An antibody approaching the carboxypeptidase regulatory-like domain-containing protein from Laceyella faces a mixed chemical problem. At this site, acidic side chains lie beside hydrophobic strand residues and proline-rich loops, so a binder has to cover nonpolar surface without stranding charges away from water.

Both structures and binding changes here are computed, not measured, with outcomes reflecting how a model rates each variant's interface.

Target sequence: MNLTRFSSFFLSLLSISMLVSAGCNNLSGDAPNPQPGQRITVTGTVVDTDGHPIAQVLVMPEPADDKSGPIPEIAVYTDAEGRFSWTVPPGTYDFVFRKPGYALHKERVQAIPGKQAPHLRVQLKPN

Starting antibody Fv: VH: QVQLVQSGAEVKKPGASVKVSCKAFGYTFTNYYMQWVRQAPGQGLEWVGWIDPGNGETNYAQKFQGRVTMTRDTSISTAYMELSRLRSDDTAVYYCARPRLTRSAIGIWGQGTMVTVSS VL: DIQMTQSPSSVSASVGDRVTIACRASESIDVILNWYQQRPGKAPQLLIYAAFLLQSGVPSRFSGSGSGTDFTLTINSLQPEDFATYYCQQGRKIPTTFGGGTKLEIK

Modelled complex:
Amino acid sequence: MNLTRFSSFFLSLLSISMLVSAGCNNLSGDAPNPQPGQRITVTGTVVDTDGHPIAQVLVMPEPADDKSGPIPEIAVYTDAEGRFSWTVPPGTYDFVFRKPGYALHKERVQAIPGKQAPHLRVQLKPN
Amino acid sequence: QVQLVQSGAEVKKPGASVKVSCKAFGYTFTNYYMQWVRQAPGQGLEWVGWIDPGNGETNYAQKFQGRVTMTRDTSISTAYMELSRLRSDDTAVYYCARPRLTRSAIGIWGQGTMVTVSS
Amino acid sequence: DIQMTQSPSSVSASVGDRVTIACRASESIDVILNWYQQRPGKAPQLLIYAAFLLQSGVPSRFSGSGSGTDFTLTINSLQPEDFATYYCQQGRKIPTTFGGGTKLEIK
């Protein structure tokens, strides 16, 4: 079952301790399917070429195969320390990182049930 | 190959009903909502509603509530949209459409079915 | 309902030009904004989803930007096959709604 509706959303992640701003509850009401089963939390930190954290980077999982379940259509942004958290169904994703002024960056992630959640270290390069 | 194939053009009189079919190929039919969107000649796109083919749940745009019925037959991977009490301003091309993977964006469109309502 | 306002309603341009089309939502839709191309007599085709992500097979001369309420579609180095009507669509709330369209005419 395709669940493309994980409505509402918000951007308020001050710590990685499971703030429920993403994935757990949100959703666009337009085309979504019912709630999926297992979920995997992907976290990470985004920095510039000097190692300084970059806030307000949009982080979005893009399915890289046809086996992933529904993904929340919400906006998740990095915090002041460059951190983000995304909760997704099992599958393979290209996590996309976008902020005006920086080149678009993608990071491949496998979200596997029962394995330790991935933590990404991402560096964005200026345009 | 993922594809949606719709039934042929229809000509109807005001007050009649029309039922458009949409057969899905190349993917698991029950895994994705089926949306219906129409376009009057020379005009923009208007959402009619969606059906969840897995459980038959529907949601219709308010202006069609009471006149549209969306159904499906999972044994032949086919969705249907029936519009009743037709009026001349229901003349349009009707598209079935499926979202892209696990997002709300509409990635796959049928070829469209022209429904003409005239006396 | 969320109203989607597109501008301009039409534009004429030459091959090689850069064209920008605007779309405004009546309330924030985050980045849940999709762009479609419709060639005459054909069904619409998805160009861009999530405001900036290109659908598979779409040339890199197409790009999208924006978040919240103000969005743009840009076509760099316009080609003859880009003659079409372009629609934006919000996917944030039911009912999903479309902009009124922008007809791009090639001189």

HC and LC mark the antibody's heavy and light chains, each numbered sequentially. Every round modifies the parent sequence, meaning the best design so far.

## Round 1: HC Y33S + LC T96K

What happens when HC Y33 in CDR-H1 loses its ring and LC T96 gains a charge? The tyrosine rests against target P32 and N33 and hydrogen-bonds to the proline's backbone, while the threonine has no steady partner.

Computed binding drops sharply, and no reliable pose emerges. Lost ring packing is a plausible cause, though the lysine may contribute.

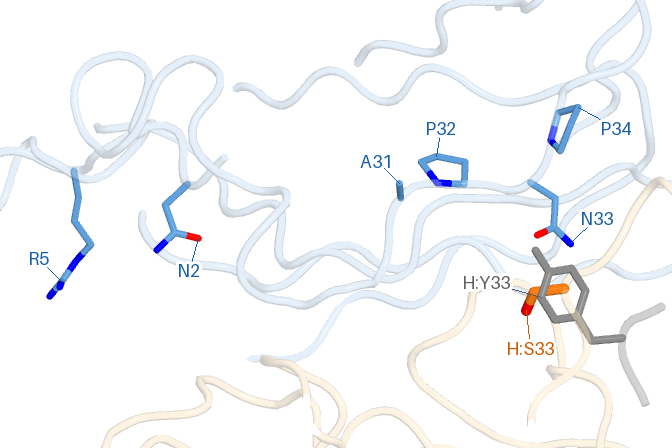
HC Y33S near target P32 and N33, with the old side chain gray, the new one orange and target residues blue. In every panel, a dashed line is a polar contact in that particular model; the discussion ignores those that don't recur across predictions.

## Round 2: HC N31R

Does a longer side chain matter at HC N31, which makes no consistent target contact?

Predicted affinity is about the same, so the parent sequence stays. The arginine touches target P32 and K67 and hydrogen-bonds to the backbone of D66, K67 and S68. The pose shifts, however, and packing lost by HC Y33 and LC I94 may offset those gains.

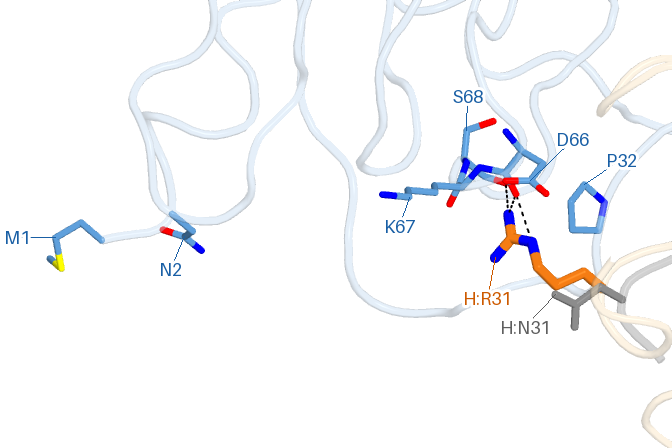
HC N31R with target P32, D66, K67 and S68.

## Round 3: HC R103Y + LC I94G

Can tyrosine and glycine stand in for two CDR3 contacts? HC R103 forms a salt bridge with target E62, hydrogen-bonds to the P61 backbone and touches E73. LC I94 lies against target G29 and D30.

This is a far poorer predicted binder, with no dependable placement. Losing the charge pair, the isoleucine's packing or both could be responsible.

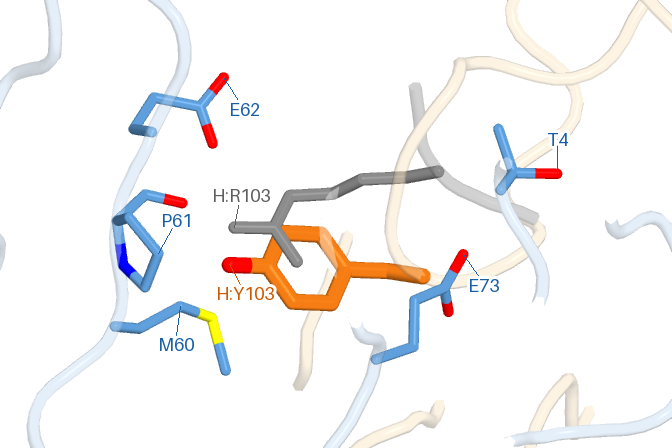
HC R103Y overlaid on the parent pose near target P61, E62 and E73.

## Round 4: LC G91S

Is there room for serine at LC G91, a CDR-L3 residue that only grazes target S28 and D30?

Computed binding is essentially unchanged, and the substitution is not kept. The serine brushes target E73, while a shift in pose removes HC Y33 packing and a hydrogen bond from HC S104 to that glutamate. The small side chain appears tolerated.

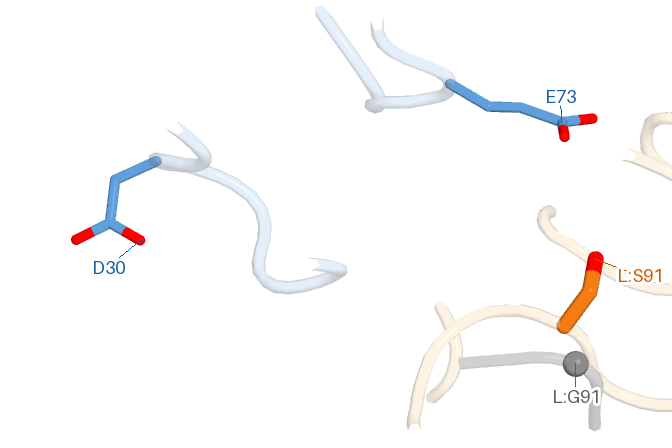
LC G91S near target D30 and E73.

## Round 5: HC T28S + LC L53M

What do two conservative substitutions do? HC T28 has no steady target contact, and LC L53 in CDR-L2 just reaches target M60, E62 and V96.

Predicted affinity increases, and both enter the parent sequence. LC M53 settles against target M60 and V96, while HC S28 remains unengaged. The pose shifts, trimming contacts from HC Y33 and LC I94. Flexible methionine may fit this hydrophobic strand surface better than branched leucine, although neither substitution is tested alone.

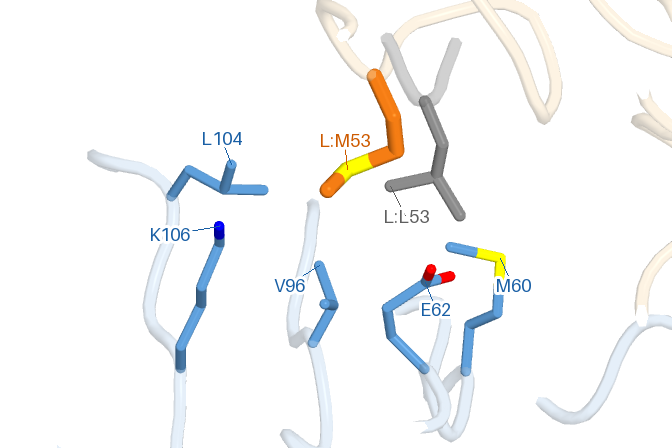
LC L53M with target M60, E62 and V96.

## Round 6: HC Y33F + HC R100H

How does the interface respond to removing a hydroxyl and exchanging arginine for histidine? HC Y33 now only skims target L3, A31 and P32, while HC R100 in CDR-H3 pairs with target E62.

The modelled interaction gets much weaker, and the pose is uncertain. Histidine is shorter and mostly neutral, so it probably cannot sustain the salt bridge. The missing hydroxyl could also matter.

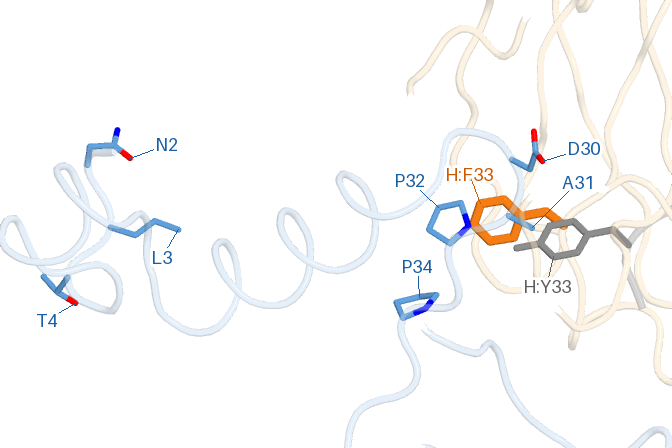
HC Y33F near target L3, A31 and P32.

## Round 7: LC A50V + LC F52W

Does more bulk in CDR-L2 suit the target's strands? LC A50 sits against target M60, and LC F52 against target L58, R98 and L104.

Predicted affinity is much lower, with no convincing pose. Either larger side chain might crowd an already close fit.

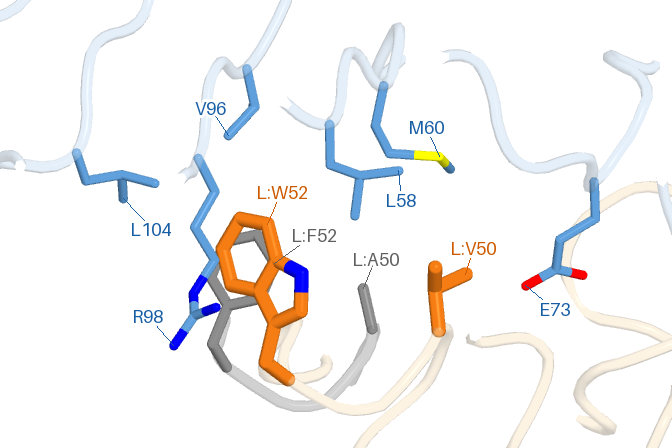
LC A50V + LC F52W with target L58, M60, R98 and L104.

## Round 8: HC Y32K

What if HC Y32, whose ring leans on target D66, becomes a lysine?

Computed binding holds level, and the parent sequence keeps its tyrosine. In a shifted pose, the lysine forms a salt bridge with target D66. That attraction may only repay the lost packing and the cost of shedding water.

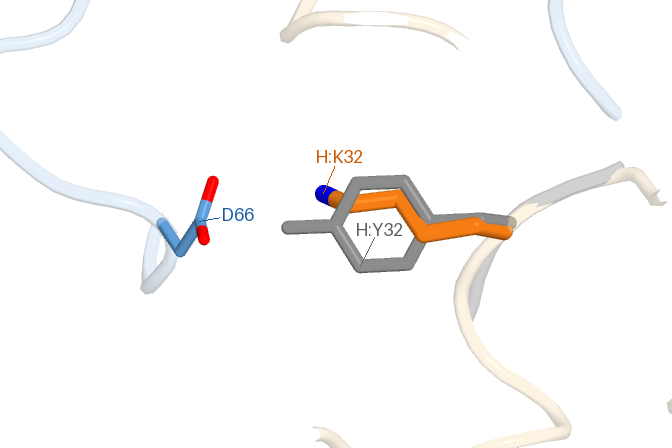
HC Y32K beside target D66, with the parent overlaid on the new pose.

## Round 9: LC F52W + LC I94Y

How does tryptophan fare with a different companion substitution? LC F52 contacts target L58, R98 and L104, while LC I94 now scarcely reaches target G29.

Predicted affinity falls steeply, and the complex has no clear arrangement. Two large losses share LC F52W, casting suspicion on the bigger ring without isolating it.

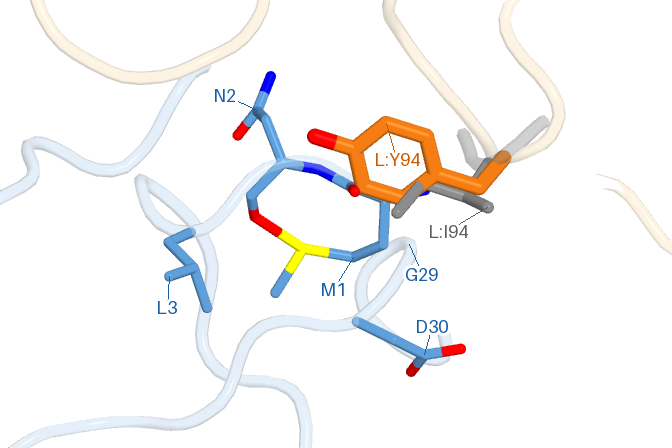
LC I94Y overlaid on the parent pose near target G29 and D30.

## Round 10: HC R100D + HC S104R

Can the charges in CDR-H3 be rearranged? HC R100 makes a salt bridge with target E62, and HC S104 hydrogen-bonds to target E73 through both backbone and side chain.

The variant is a much poorer predicted binder and cannot be placed reliably. Aspartate likely repels target E62, and arginine may be too large for the serine's spot despite its complementary charge.

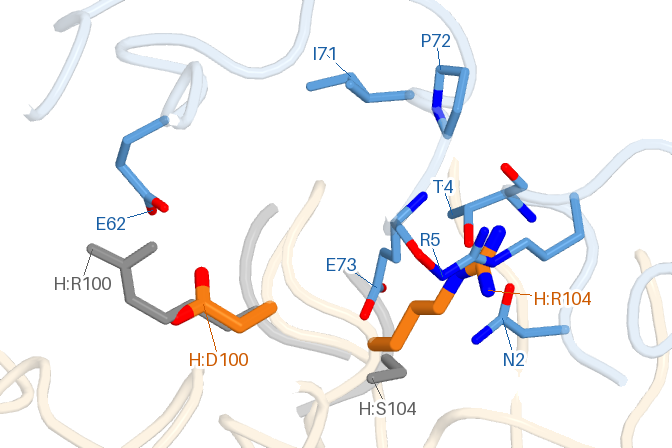
HC R100D + HC S104R overlaid on the parent pose near target E62 and E73.

## Round 11: LC I32D + LC Y49W

What follows from changing the light chain's contacts with those glutamates? LC I32 in CDR-L1 touches target E73, and the framework residue LC Y49 touches target E62.

Computed binding goes far down, leaving no trustworthy pose. Aspartate would put like charges together, and tryptophan may not fit where tyrosine does.

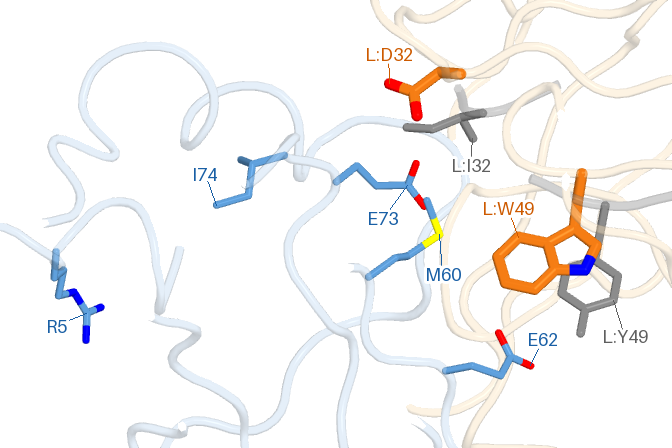
LC I32D + LC Y49W with target E62 and E73.

## Round 12: LC F52D + LC K93S

Could an acid at LC position 52 pair with target R98? The existing phenylalanine lies against that arginine as well as target L58 and L104. LC K93 has no regular partner.

The modelled interaction weakens greatly, with no settled pose. A carboxylate is probably a poor replacement for a ring covering two leucines, though the lost lysine may play a part.

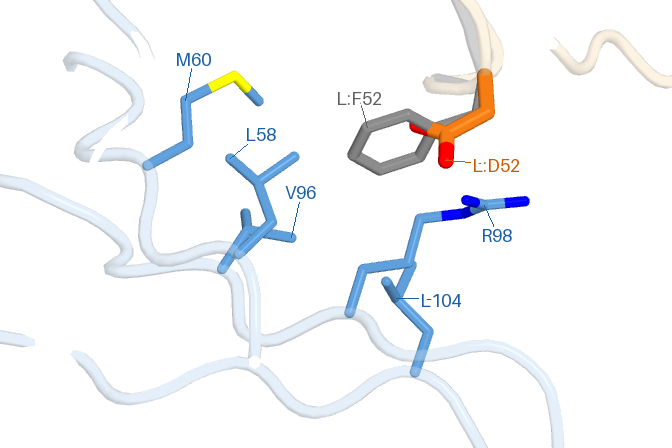
LC F52D overlaid on the parent pose near target L58, R98 and L104.

## Round 13: HC R103V + HC S104N

Will valine and asparagine serve in CDR-H3? HC R103 pairs with target E62, bonds to the P61 backbone and contacts M60 and E73. HC S104 hydrogen-bonds to target E73.

Predicted affinity decreases, and the pose is unresolved. Valine cannot form a salt bridge, and asparagine may disturb the serine's hydrogen-bond geometry.

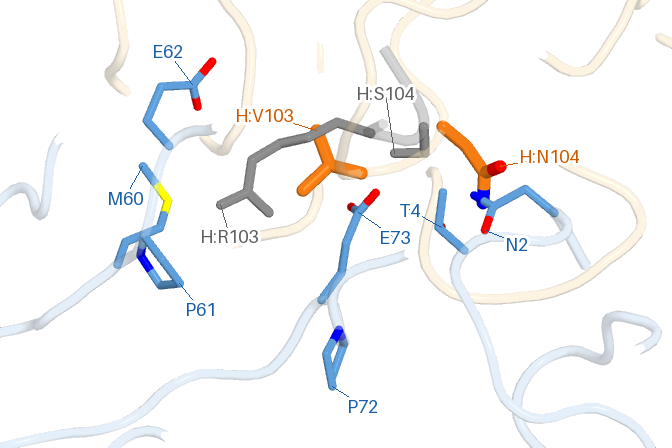
HC R103V + HC S104N overlaid on the parent pose near target P61, E62 and E73.

## Round 14: HC I106M

Does the side chain at HC I106 matter, given that this CDR-H3 residue has no steady target contact?

Computed binding goes up, and the substitution joins the parent sequence. Methionine has no steady contact either, but the pose shifts. HC L101 now meets target G69 and makes a backbone-to-backbone hydrogen bond with target I71, while HC R103 loses its bond to target P61. The effect looks indirect, perhaps through how the loop sits.

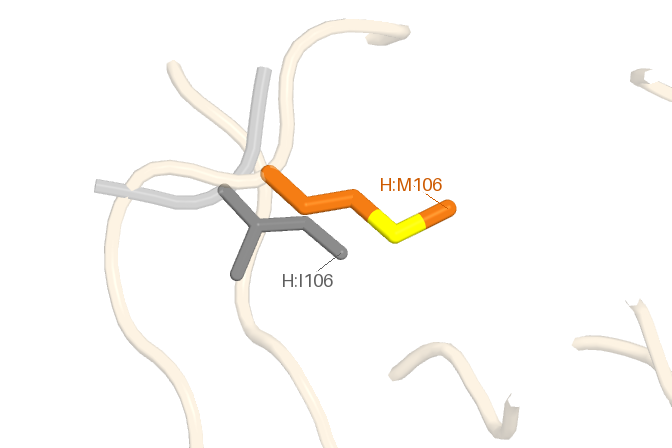
HC I106M, with no target residue close enough to draw.

## Round 15: HC S104M + LC R92Y

What do methionine and tyrosine bring to the CDR3 loops? HC S104 hydrogen-bonds to target E73, while LC R92 only brushes target M1.

Predicted affinity is far lower. HC M104 merely grazes target E73, and LC Y92 finds no steady partner. The shifted pose gains contacts with target P70 and Y77, but HC L101 loses its hold on target G69 and I71. The missing hydrogen bonds are a likely contributor.

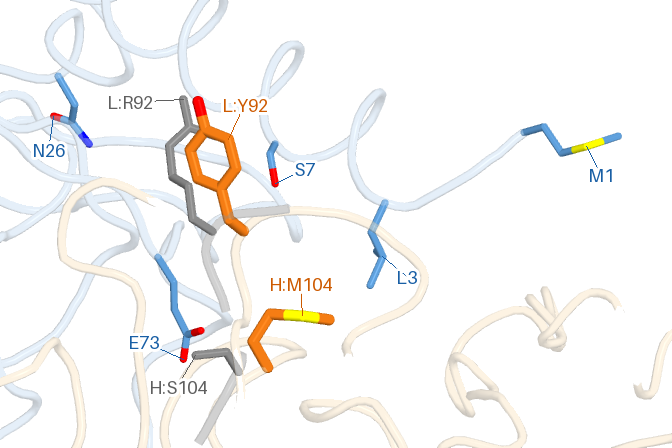
HC S104M + LC R92Y with target M1 and E73.

## Round 16: HC W50N + LC I32R

How does a positive charge beside target E73 combine with a smaller CDR-H2 residue? LC I32 rests on that glutamate, and HC W50 on target L3.

The modelled interaction becomes much weaker. LC R32 forms a salt bridge with target D30, bonds to the E73 backbone and contacts E73 and I74. Yet HC N50 has no steady contact, and the pose shifts, again taking HC L101 off target G69 and I71. Those losses may outweigh the new polar contacts.

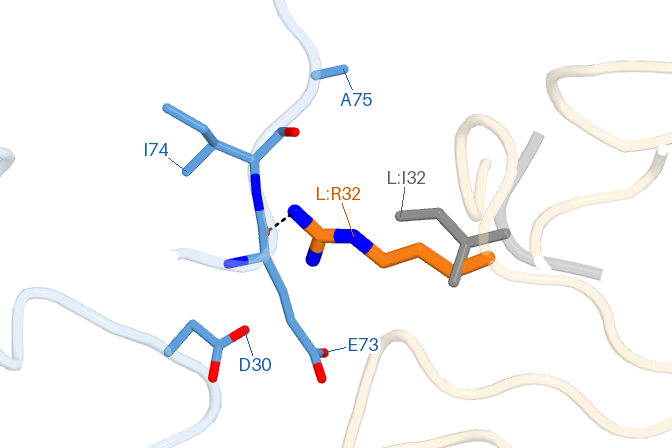
LC I32R with target D30, E73 and I74.

## Round 17: HC Q35H + HC D52Y

What happens when two polar side chains give way to rings? HC Q35 in CDR-H1 touches target L3, and HC D52 in CDR-H2 forms a salt bridge with target R5.

The result is a far better predicted binder, and both substitutions are kept. HC Y52 lies against target P34 and P70, while HC H35 has no steady contact. As the pose shifts, HC Y33 leaves target L3, and both it and HC L101 reach target P70. Aromatic faces pack well against proline rings, which may explain the gain, though the histidine could help indirectly.

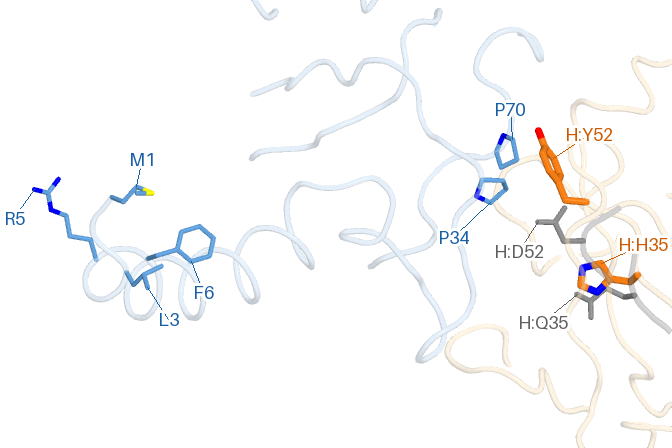
HC Q35H + HC D52Y with target L3, R5, P34 and P70.

## What the predictions favor

The best design in the series carries HC T28S + HC Q35H + HC D52Y + HC I106M + LC L53M. Its predicted affinity is far higher than the starting design's, and its interface is modelled with confidence.

Final sequence: VH: QVQLVQSGAEVKKPGASVKVSCKAFGYSFTNYYMHWVRQAPGQGLEWVGWIYPGNGETNYAQKFQGRVTMTRDTSISTAYMELSRLRSDDTAVYYCARPRLTRSAMGIWGQGTMVTVSS VL: DIQMTQSPSSVSASVGDRVTIACRASESIDVILNWYQQRPGKAPQLLIYAAFMLQSGVPSRFSGSGSGTDFTLTINSLQPEDFATYYCQQGRKIPTTFGGGTKLEIK

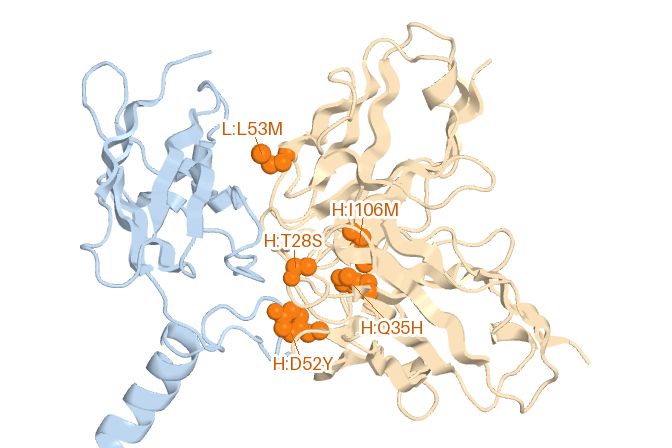
The final complex, with the target pale blue, the binder pale orange and side chains that differ from the start as orange spheres.

At the target's glutamates, the predictions favor a positive charge at HC R100 and a hydrogen-bonding ring at LC Y49 for target E62, plus a small hydrogen-bond donor at HC S104 and nonpolar LC I32 for target E73. HC R103 is less certain: both variants replacing it lower computed binding, but it is not among the final design's main contacts.

On the strands, they favor closely fitting hydrophobic residues: small LC A50 on target M60, aromatic LC F52 on target L58 and R98, and flexible LC M53 on target M60 and V96. On the loops, they favor the rings of HC Y33 and HC Y52 against target P34 and P70, with HC L101 packing alongside and bonding to the target I71 backbone, apparently helped by HC M106.

They argue against acids near the target's glutamates, larger residues at HC position 104, and tryptophan or aspartate at LC position 52, although each warning rests on paired substitutions. An added salt bridge or hydrogen bond does not by itself ensure higher predicted affinity, especially when existing contacts are lost.